Q: The target here is a cyclophilin-like fold protein from Rhodococcus, and the sequence shown may be only one domain of it. The binder is a minibinder of 80 residues. Where on the target does the binder sit, and with what?
Target sequence: MRPMITGLVVHATAVTAGVTASARDFASLLPATITLHDLGGREKAGPLPRELTDGQDQSSYRAGQLGYWAPRSALASYYREDGFTIPDPGIVMIGEIETGLDAITDADASLIITAA
Starting binder sequence: SREERVETVRRKIANFAKKVENANASQMIAVYGALEYLYRKVQREDFLPGDKAEALRRIEALIAKAKAVLIANGLPEYLQ

Predicted complex (target, then binder):
Amino acid sequence: MRPMITGLVVHATAVTAGVTASARDFASLLPATITLHDLGGREKAGPLPRELTDGQDQSSYRAGQLGYWAPRSALASYYREDGFTIPDPGIVMIGEIETGLDAITDADASLIITAA
Amino acid sequence: SREERVETVRRKIANFAKKVENANASQMIAVYGALEYLYRKVQREDFLPGDKAEALRRIEALIAKAKAVLIANGLPEYLQ
Repeated sequence: MRPMITGLVVHATAVTAGVTASARDFASLLPATITLHDLGGREKAGPLPRELTDGQDQSSYRAGQLGYWAPRSALASYYREDGFTIPDPGIVMIGEIETGLDAITDADASLIITAA
Repeated sequence: SREERVETVRRKIANFAKKVENANASQMIAVYGALEYLYRKVQREDFLPGDKAEALRRIEALIAKAKAVLIANGLPEYLQ
């Protein structure tokens, strides 16, 4: 028997956040498969295939938002609001999950994201 | 201006010192990555040599503290 027990694969669709350069740059990567792991019980995060064009950052987030964390060229998928203030440089909001958020919350997974 | 950018960096360093003091181990993962990022940005600035050296020294000290916390909490994989 050979099945490797692999992480969960989650299919999500996302809308990009407005017309910012970072959000457009993120959209140009889609569809993408990104391996995510839990950070602090508030987000799943993992590296993108490449750096994105930087953009307007913020220190707050809400459930369902997708962010770009420039220090690690990482995607962050937030699923819980716990009051942690994101340190400088902050997070660049690049989109929102339309479907699949519950599955992202439940376990570490490979995330397949498509544009809505 | 250059002087405004130096002062902005100094303010960021002070804020990071507070975060290094107060963050839990999980939060320190983000703090450590952010400090390394700030270090690289300061390296590329056109600051006067004394201002640059001062900023880099302070950031290095904070990086060392954050790194020690991650190691002590069994999180060395995040030091990459």

A: The site on the target combines strand residues Asp38, Leu39, Arg42 and Trp69 with loop residues that include Ala70, Pro71 and Arg72, and the run from Phe84 to Pro89. It is rich in proline and aromatic surface, with charges at Arg72 and Asp88. The binder covers it with two helices and a loop. On helix 1, the binder's Lys12 forms a salt bridge with the target's Asp88, while Phe16 and Lys19 lie against Pro87. On helix 2, Gln27, Ala30, Ala34 and Tyr37 line the proline and aromatic patch, and Glu36 pairs with Arg72. In the loop, Tyr78 hydrogen-bonds to Arg72 through its backbone.

Q: How are the edits compared?

A: Everything here is computed, not measured: a structure prediction model builds each complex, and how it rates the interface tells us whether binding is expected to rise or fall. Whether any design binds in reality is unknown.

Q: Start with A34M. Ala34 is a small residue on the binder's helix 2, resting against the target's Trp69 and Pro87. What does a longer, flexible, greasy side chain do there?

A: The design is predicted to bind much worse, so Ala34 stays. The model no longer settles on a clear placement, so there are no new contacts to read. A likely reason is size: methionine is much bulkier than alanine, and the space may be tight.

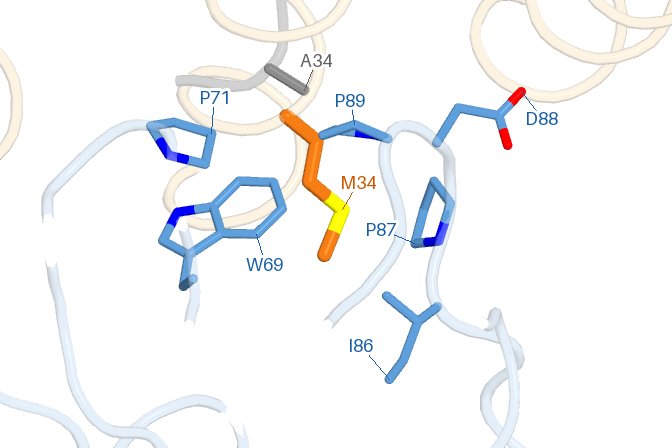
Close-up of A34M, with the old side chain in gray, the new one in orange and the target's Trp69, Pro71, Ile86, Pro87, Asp88 and Pro89 in blue. The close-ups each come from a single predicted structure, whose polar contacts are dashed; the description keeps to bonds found in a majority of the models.

Q: Now A34R, at the same spot against Trp69 and Pro87. Arginine is long too, but it carries a positive charge, and the target's Asp88 is nearby.

A: Computed binding goes down sharply, and the edit is dropped. Again the model offers no trustworthy position for the new side chain. Arginine shares its bulk with methionine, so size remains the simplest inference; the nearby negative charge does not rescue it.

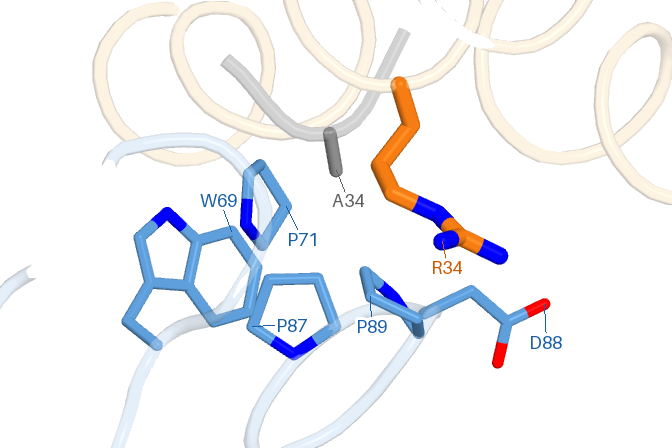
Close-up of A34R, with the target's Trp69, Pro71, Pro87, Asp88 and Pro89.

Q: What about going the other way, with A34G? That removes even alanine's methyl group, which touches Trp69 and Pro87, and glycine usually makes a helix more flexible.

A: This design ranks higher and becomes the best design so far. Gly34 makes only light contact with the target's Trp69, Pro71, Asp88 and Pro89. Elsewhere, the binder's Lys19 gains a hydrogen bond to the backbone of Thr85. Perhaps the smaller residue lets the helix sit more comfortably against the target.

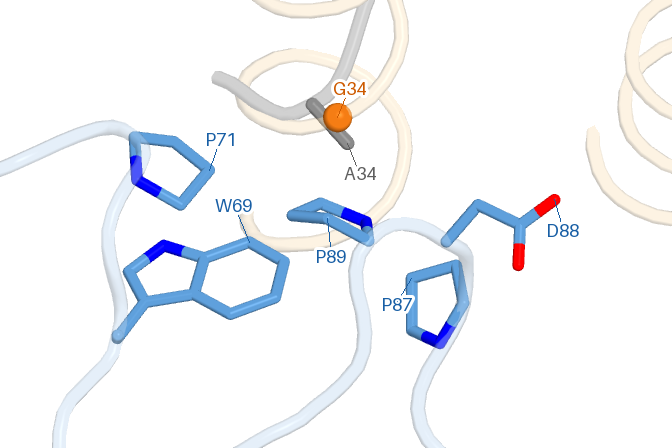
Close-up of A34G, with the target's Trp69, Pro71, Pro87, Asp88 and Pro89.

Q: With Gly34 in place, consider K19I. Lys19, on helix 1, lies on the target's Pro87 and hydrogen-bonds to the backbone of Thr85. Isoleucine is greasy and cannot make that bond.

A: The prediction barely moves, so the best design so far keeps Lys19. Ile19 only grazes Pro87, and the binder's Phe16 loses its own packing on that proline. The contacts alone would suggest a loss, and they don't explain why none appears.

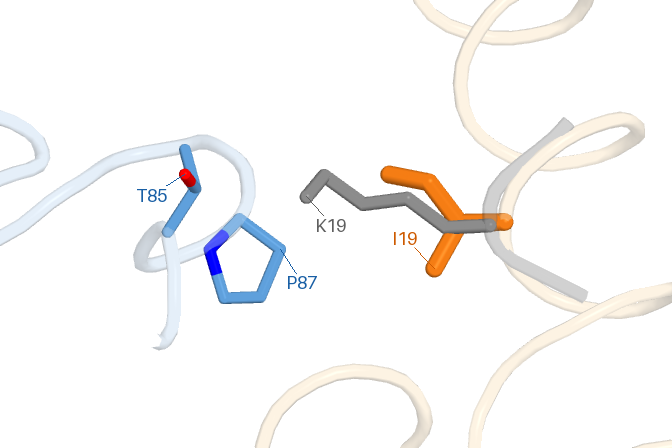
Close-up of K19I, with the target's Thr85 and Pro87.

Q: Next, two edits together: K12R + Y78N. Lys12 packs on the target's Asp88. Tyr78 packs on Leu39, and its backbone hydrogen-bonds to Arg72. One edit keeps the positive charge; the other swaps an aromatic ring for a small polar group.

A: Together they are predicted to destabilize the complex, and neither is kept. Arg12 still packs on Asp88 and forms a salt bridge with it, but Asn78 holds no lasting contact with the target. The lost loop contacts may be the cause, though the pair was never split, so this stays a guess.

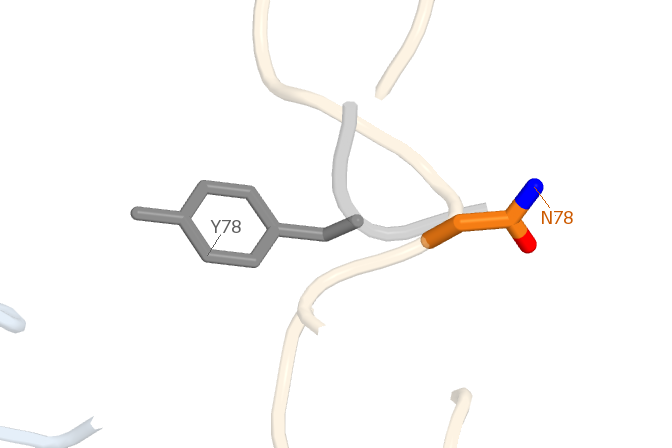
Close-up of Y78N, with the old binder laid onto the new pose and no target residue close enough to be drawn.

Q: Another pair: Q27E + Y37V. Both sit on helix 2. Gln27 packs on the target's Phe84, and Tyr37 covers Ala70, Pro71 and Pro89. The first edit adds a negative charge, and the second trades a broad ring for a small greasy side chain.

A: There is a large predicted loss, and the best design so far is unchanged. Neither new residue has a reliable modelled position. Valine offers far less surface to the prolines than tyrosine does, which may matter, but the data can't divide the blame between the two edits.

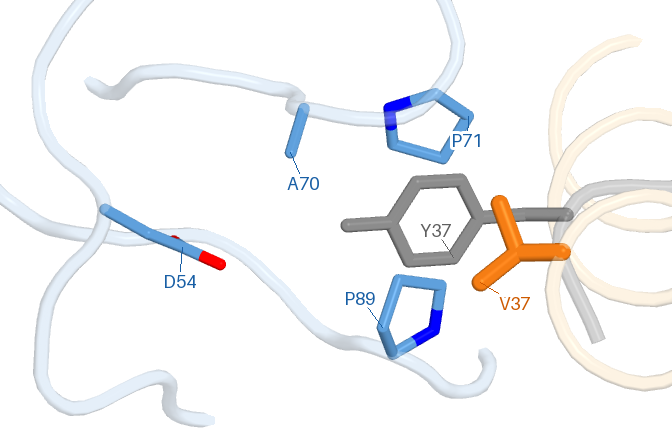
Close-up of Y37V, with the target's Asp54, Ala70, Pro71 and Pro89.

Q: Position 34 again, this time G34Y. Gly34 lightly touches the target's Trp69, Pro71, Asp88 and Pro89. Tyrosine could stack on those prolines, if it fits.

A: It ranks far lower, and Gly34 stays. The model finds no dependable placement for Tyr34. The inference is the same as for methionine and arginine: a large side chain seems to have no room here, aromatic or not.

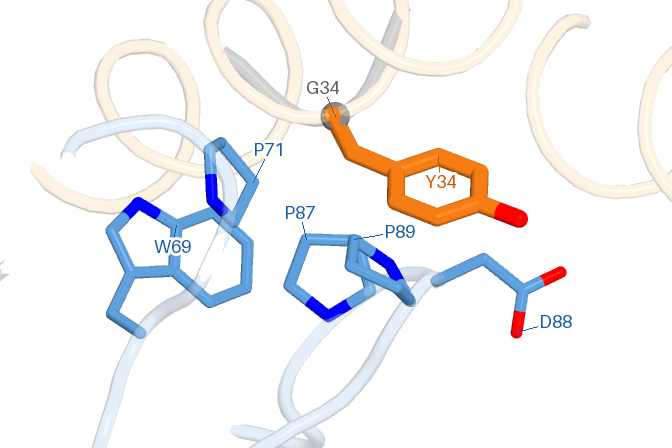
Close-up of G34Y, with the variant laid onto the earlier design's pose, and the target's Trp69, Pro71, Pro87, Asp88 and Pro89.

Q: Then E36V. Glu36, on helix 2, makes a salt bridge with the target's Arg72. Valine gives up the charge entirely.

A: Computed binding holds about level, so the edit is not carried forward. Val36 has no steady contact with the target. This salt bridge therefore seems to contribute little, perhaps because the charged pair gains little over staying in water.

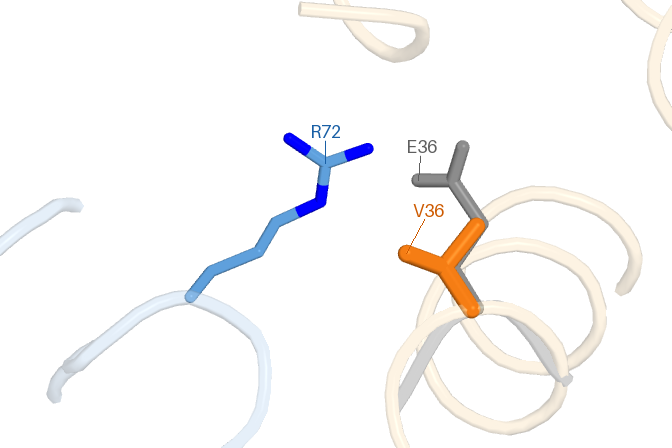
Close-up of E36V, with the target's Arg72.

Q: What of G33D, next door to Gly34? Gly33 only brushes the target's Trp69 and Pro71. Aspartate adds a short, negatively charged side chain near Arg72.

A: This one is predicted to bind better, and it becomes the best design so far. Asp33 hydrogen-bonds to Trp69, forms a salt bridge with Arg72, and packs on Trp69, Pro71 and Arg72. Opposite charges plus a polar contact make a plausible reason for the gain.

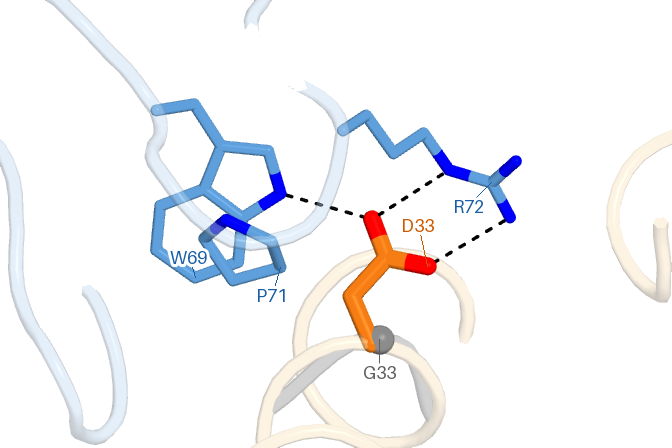
Close-up of G33D, with the target's Trp69, Pro71 and Arg72.

Q: With Asp33 included, try F16Y + R40D. Phe16, on helix 1, packs on the target's Pro87 and Asp88. Arg40, on helix 2, only skims Pro71. One edit adds a hydroxyl; the other reverses a charge.

A: The pair is predicted to bind much worse, and both edits are set aside. Neither Tyr16 nor Asp40 lands in a position the model trusts. With no contacts to read and no design that separates the two, the cause stays open.

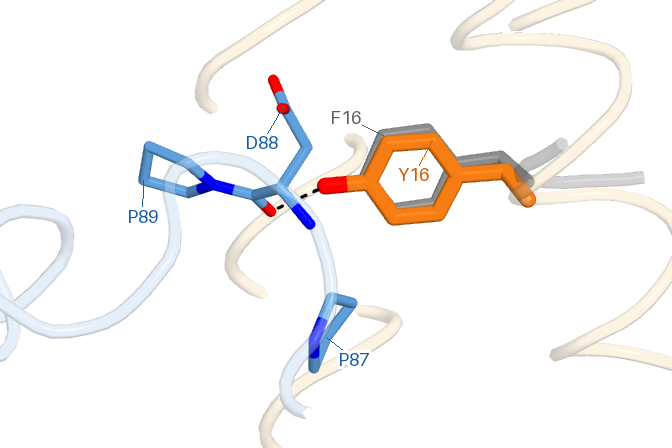
Close-up of F16Y, with the target's Pro87, Asp88 and Pro89.

Q: Now K19R + A30P. Lys19 hydrogen-bonds to the backbone of the target's Thr85 and packs on Pro87. Ala30, on helix 2, packs on Trp69, Phe84 and Pro87. Arginine keeps the charge, but proline within a helix is usually a risk.

A: A large predicted gain makes this the best design so far. Arg19 keeps the packing and the backbone hydrogen bond, and adds a hydrogen bond to Thr85 itself. Pro30 touches the same residues as Ala30 did, and the binder's Lys12 gains a salt bridge with Asp88. Arginine's extra hydrogen-bonding capacity may help, but the edits came together, so neither can claim the credit.

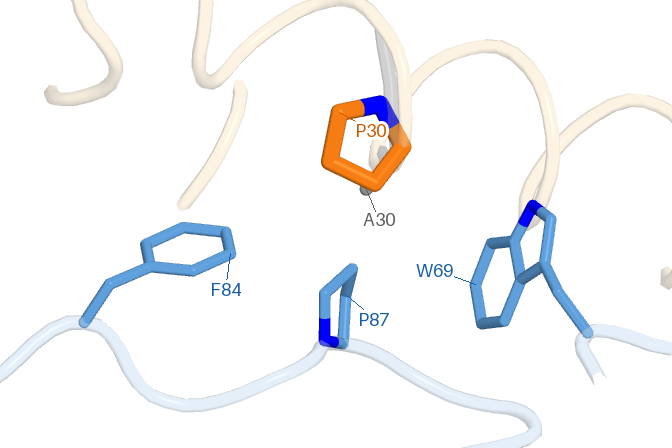
Close-up of A30P, with the target's Trp69, Phe84 and Pro87.

Q: In that new background, G34H? Gly34 lightly touches the target's Trp69, Asp88 and Pro89. Histidine is smaller than tyrosine and more polar.

A: It is predicted to destabilize the complex severely, so glycine remains. No confident placement for His34 emerges. Size is again the likeliest reason, since this ring is still far larger than glycine.

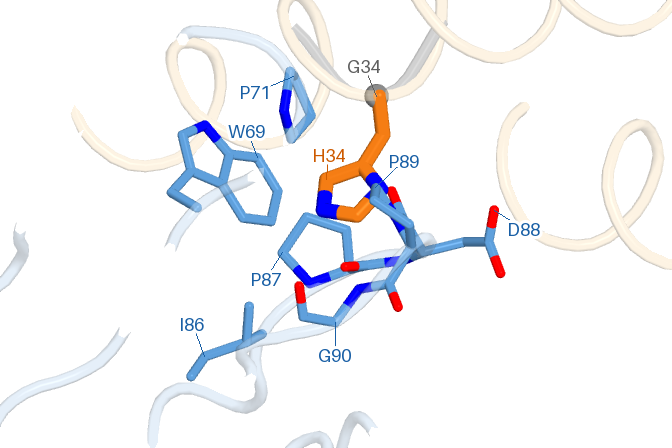
Close-up of G34H, with the variant laid onto the earlier design's pose, and the target's Trp69, Pro71, Ile86, Pro87, Asp88, Pro89 and Gly90.

Q: Q27N is a gentler change: the same chemical group on a shorter side chain. Gln27 packs on the target's Phe84.

A: No real change is predicted, and Gln27 is retained. Asn27 still packs on Phe84 and adds a hydrogen bond to Arg42. That bond brings no visible benefit, and the contacts don't say why.

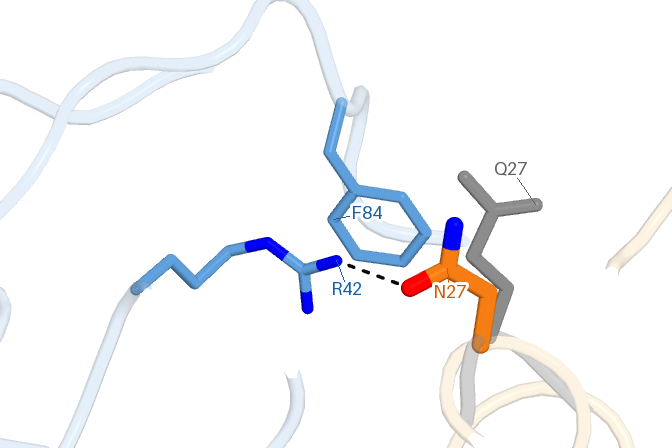
Close-up of Q27N, with the target's Arg42 and Phe84.

Q: P30F puts a large aromatic ring where Pro30 packs on the target's Trp69, Phe84 and Pro87. Does more greasy surface help?

A: The design ranks lower, and Pro30 stays. Phe30 keeps all three contacts and adds Leu39, so the contact picture doesn't account for the loss. The ring's bulk could carry a cost that the contacts don't show.

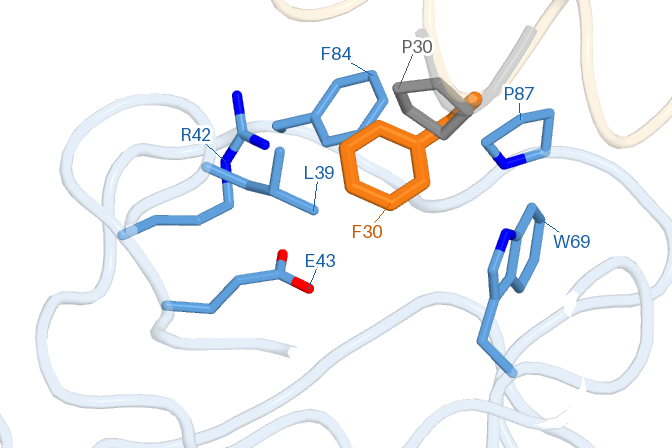
Close-up of P30F, with the target's Leu39, Arg42, Glu43, Trp69, Phe84 and Pro87.

Q: And R19L? Arg19 hydrogen-bonds to Thr85, both to its backbone and to the residue itself, and packs on Pro87. Leucine is greasy and uncharged.

A: Here there is a predicted loss, and Arg19 is kept. Leu19 just grazes Pro87, and the hydrogen bonds are gone. Losing them is a reasonable explanation, although replacing Lys19 with isoleucine earlier cost nothing clear.

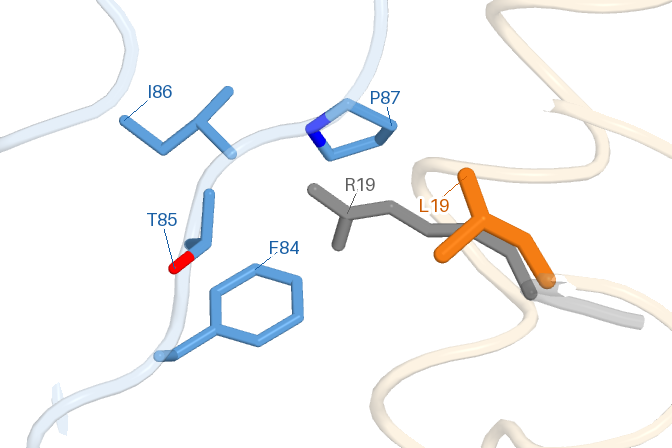
Close-up of R19L, with the target's Phe84, Thr85, Ile86 and Pro87.

Q: One more pair: D33P + Y78V. Asp33 holds the target's Trp69 and Arg72 and packs on Pro71. Tyr78 packs on Leu39, with its backbone hydrogen-bonded to Arg72.

A: Computed binding goes down by a wide margin, and neither edit is adopted. Pro33 touches only Arg72, while Val78 keeps the backbone hydrogen bond but not the packing on Leu39. The binder's Lys12 also loses its salt bridge with Asp88. Proline cannot replace aspartate's charge, which likely contributes, but the two edits are not separated.

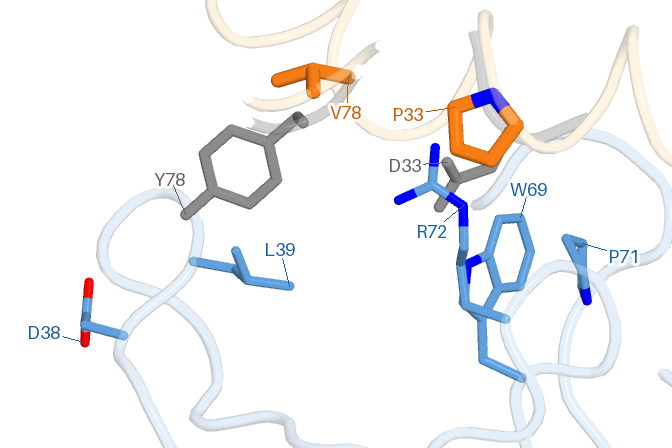
Close-up of D33P + Y78V, with the target's Asp38, Leu39, Trp69, Pro71 and Arg72.

Q: Which design stands at the end?

A: The one that carries K19R, A30P, G33D and A34G. It is predicted to bind far better than the starting design, with a confidently modelled interface.
Final binder sequence: SREERVETVRRKIANFAKRVENANASQMIPVYDGLEYLYRKVQREDFLPGDKAEALRRIEALIAKAKAVLIANGLPEYLQ

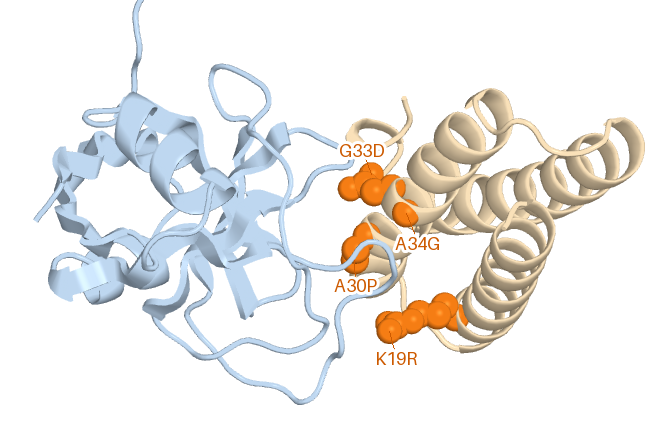
The whole final complex, with the target in pale blue, the binder in pale orange and the side chains that differ from the start as orange spheres.

Q: So what does this target want from a binder?

A: The predictions favor a close-fitting helix 2. At position 34, keep glycine: every larger side chain tried there, whether greasy, charged or aromatic, fares far worse than the alanine or glycine it replaces. At position 33, aspartate suits Trp69 and Arg72, and its gain is seen on its own. A salt bridge is no guarantee, though, since removing the one from Glu36 changes little.

At position 19, arginine is favored over leucine, probably for its hydrogen bonds to Thr85. At position 30, compact proline is favored over phenylalanine; whether it beats alanine is unresolved, because it arrived together with Arg19.

Other positions call for more caution. Lys12 offers a positive charge to Asp88, Phe16 and Tyr37 lay aromatic surface on the proline-rich loops, and Tyr78 reaches Leu39 and Arg72. Keeping them is sensible, but they were only changed alongside other edits. Position 27 accepts glutamine or asparagine equally well.

What to avoid, then, is bulk at position 34, and the assumption that more contacts always mean better predicted binding: Phe30 touches more of the target than Pro30 and still ranks lower.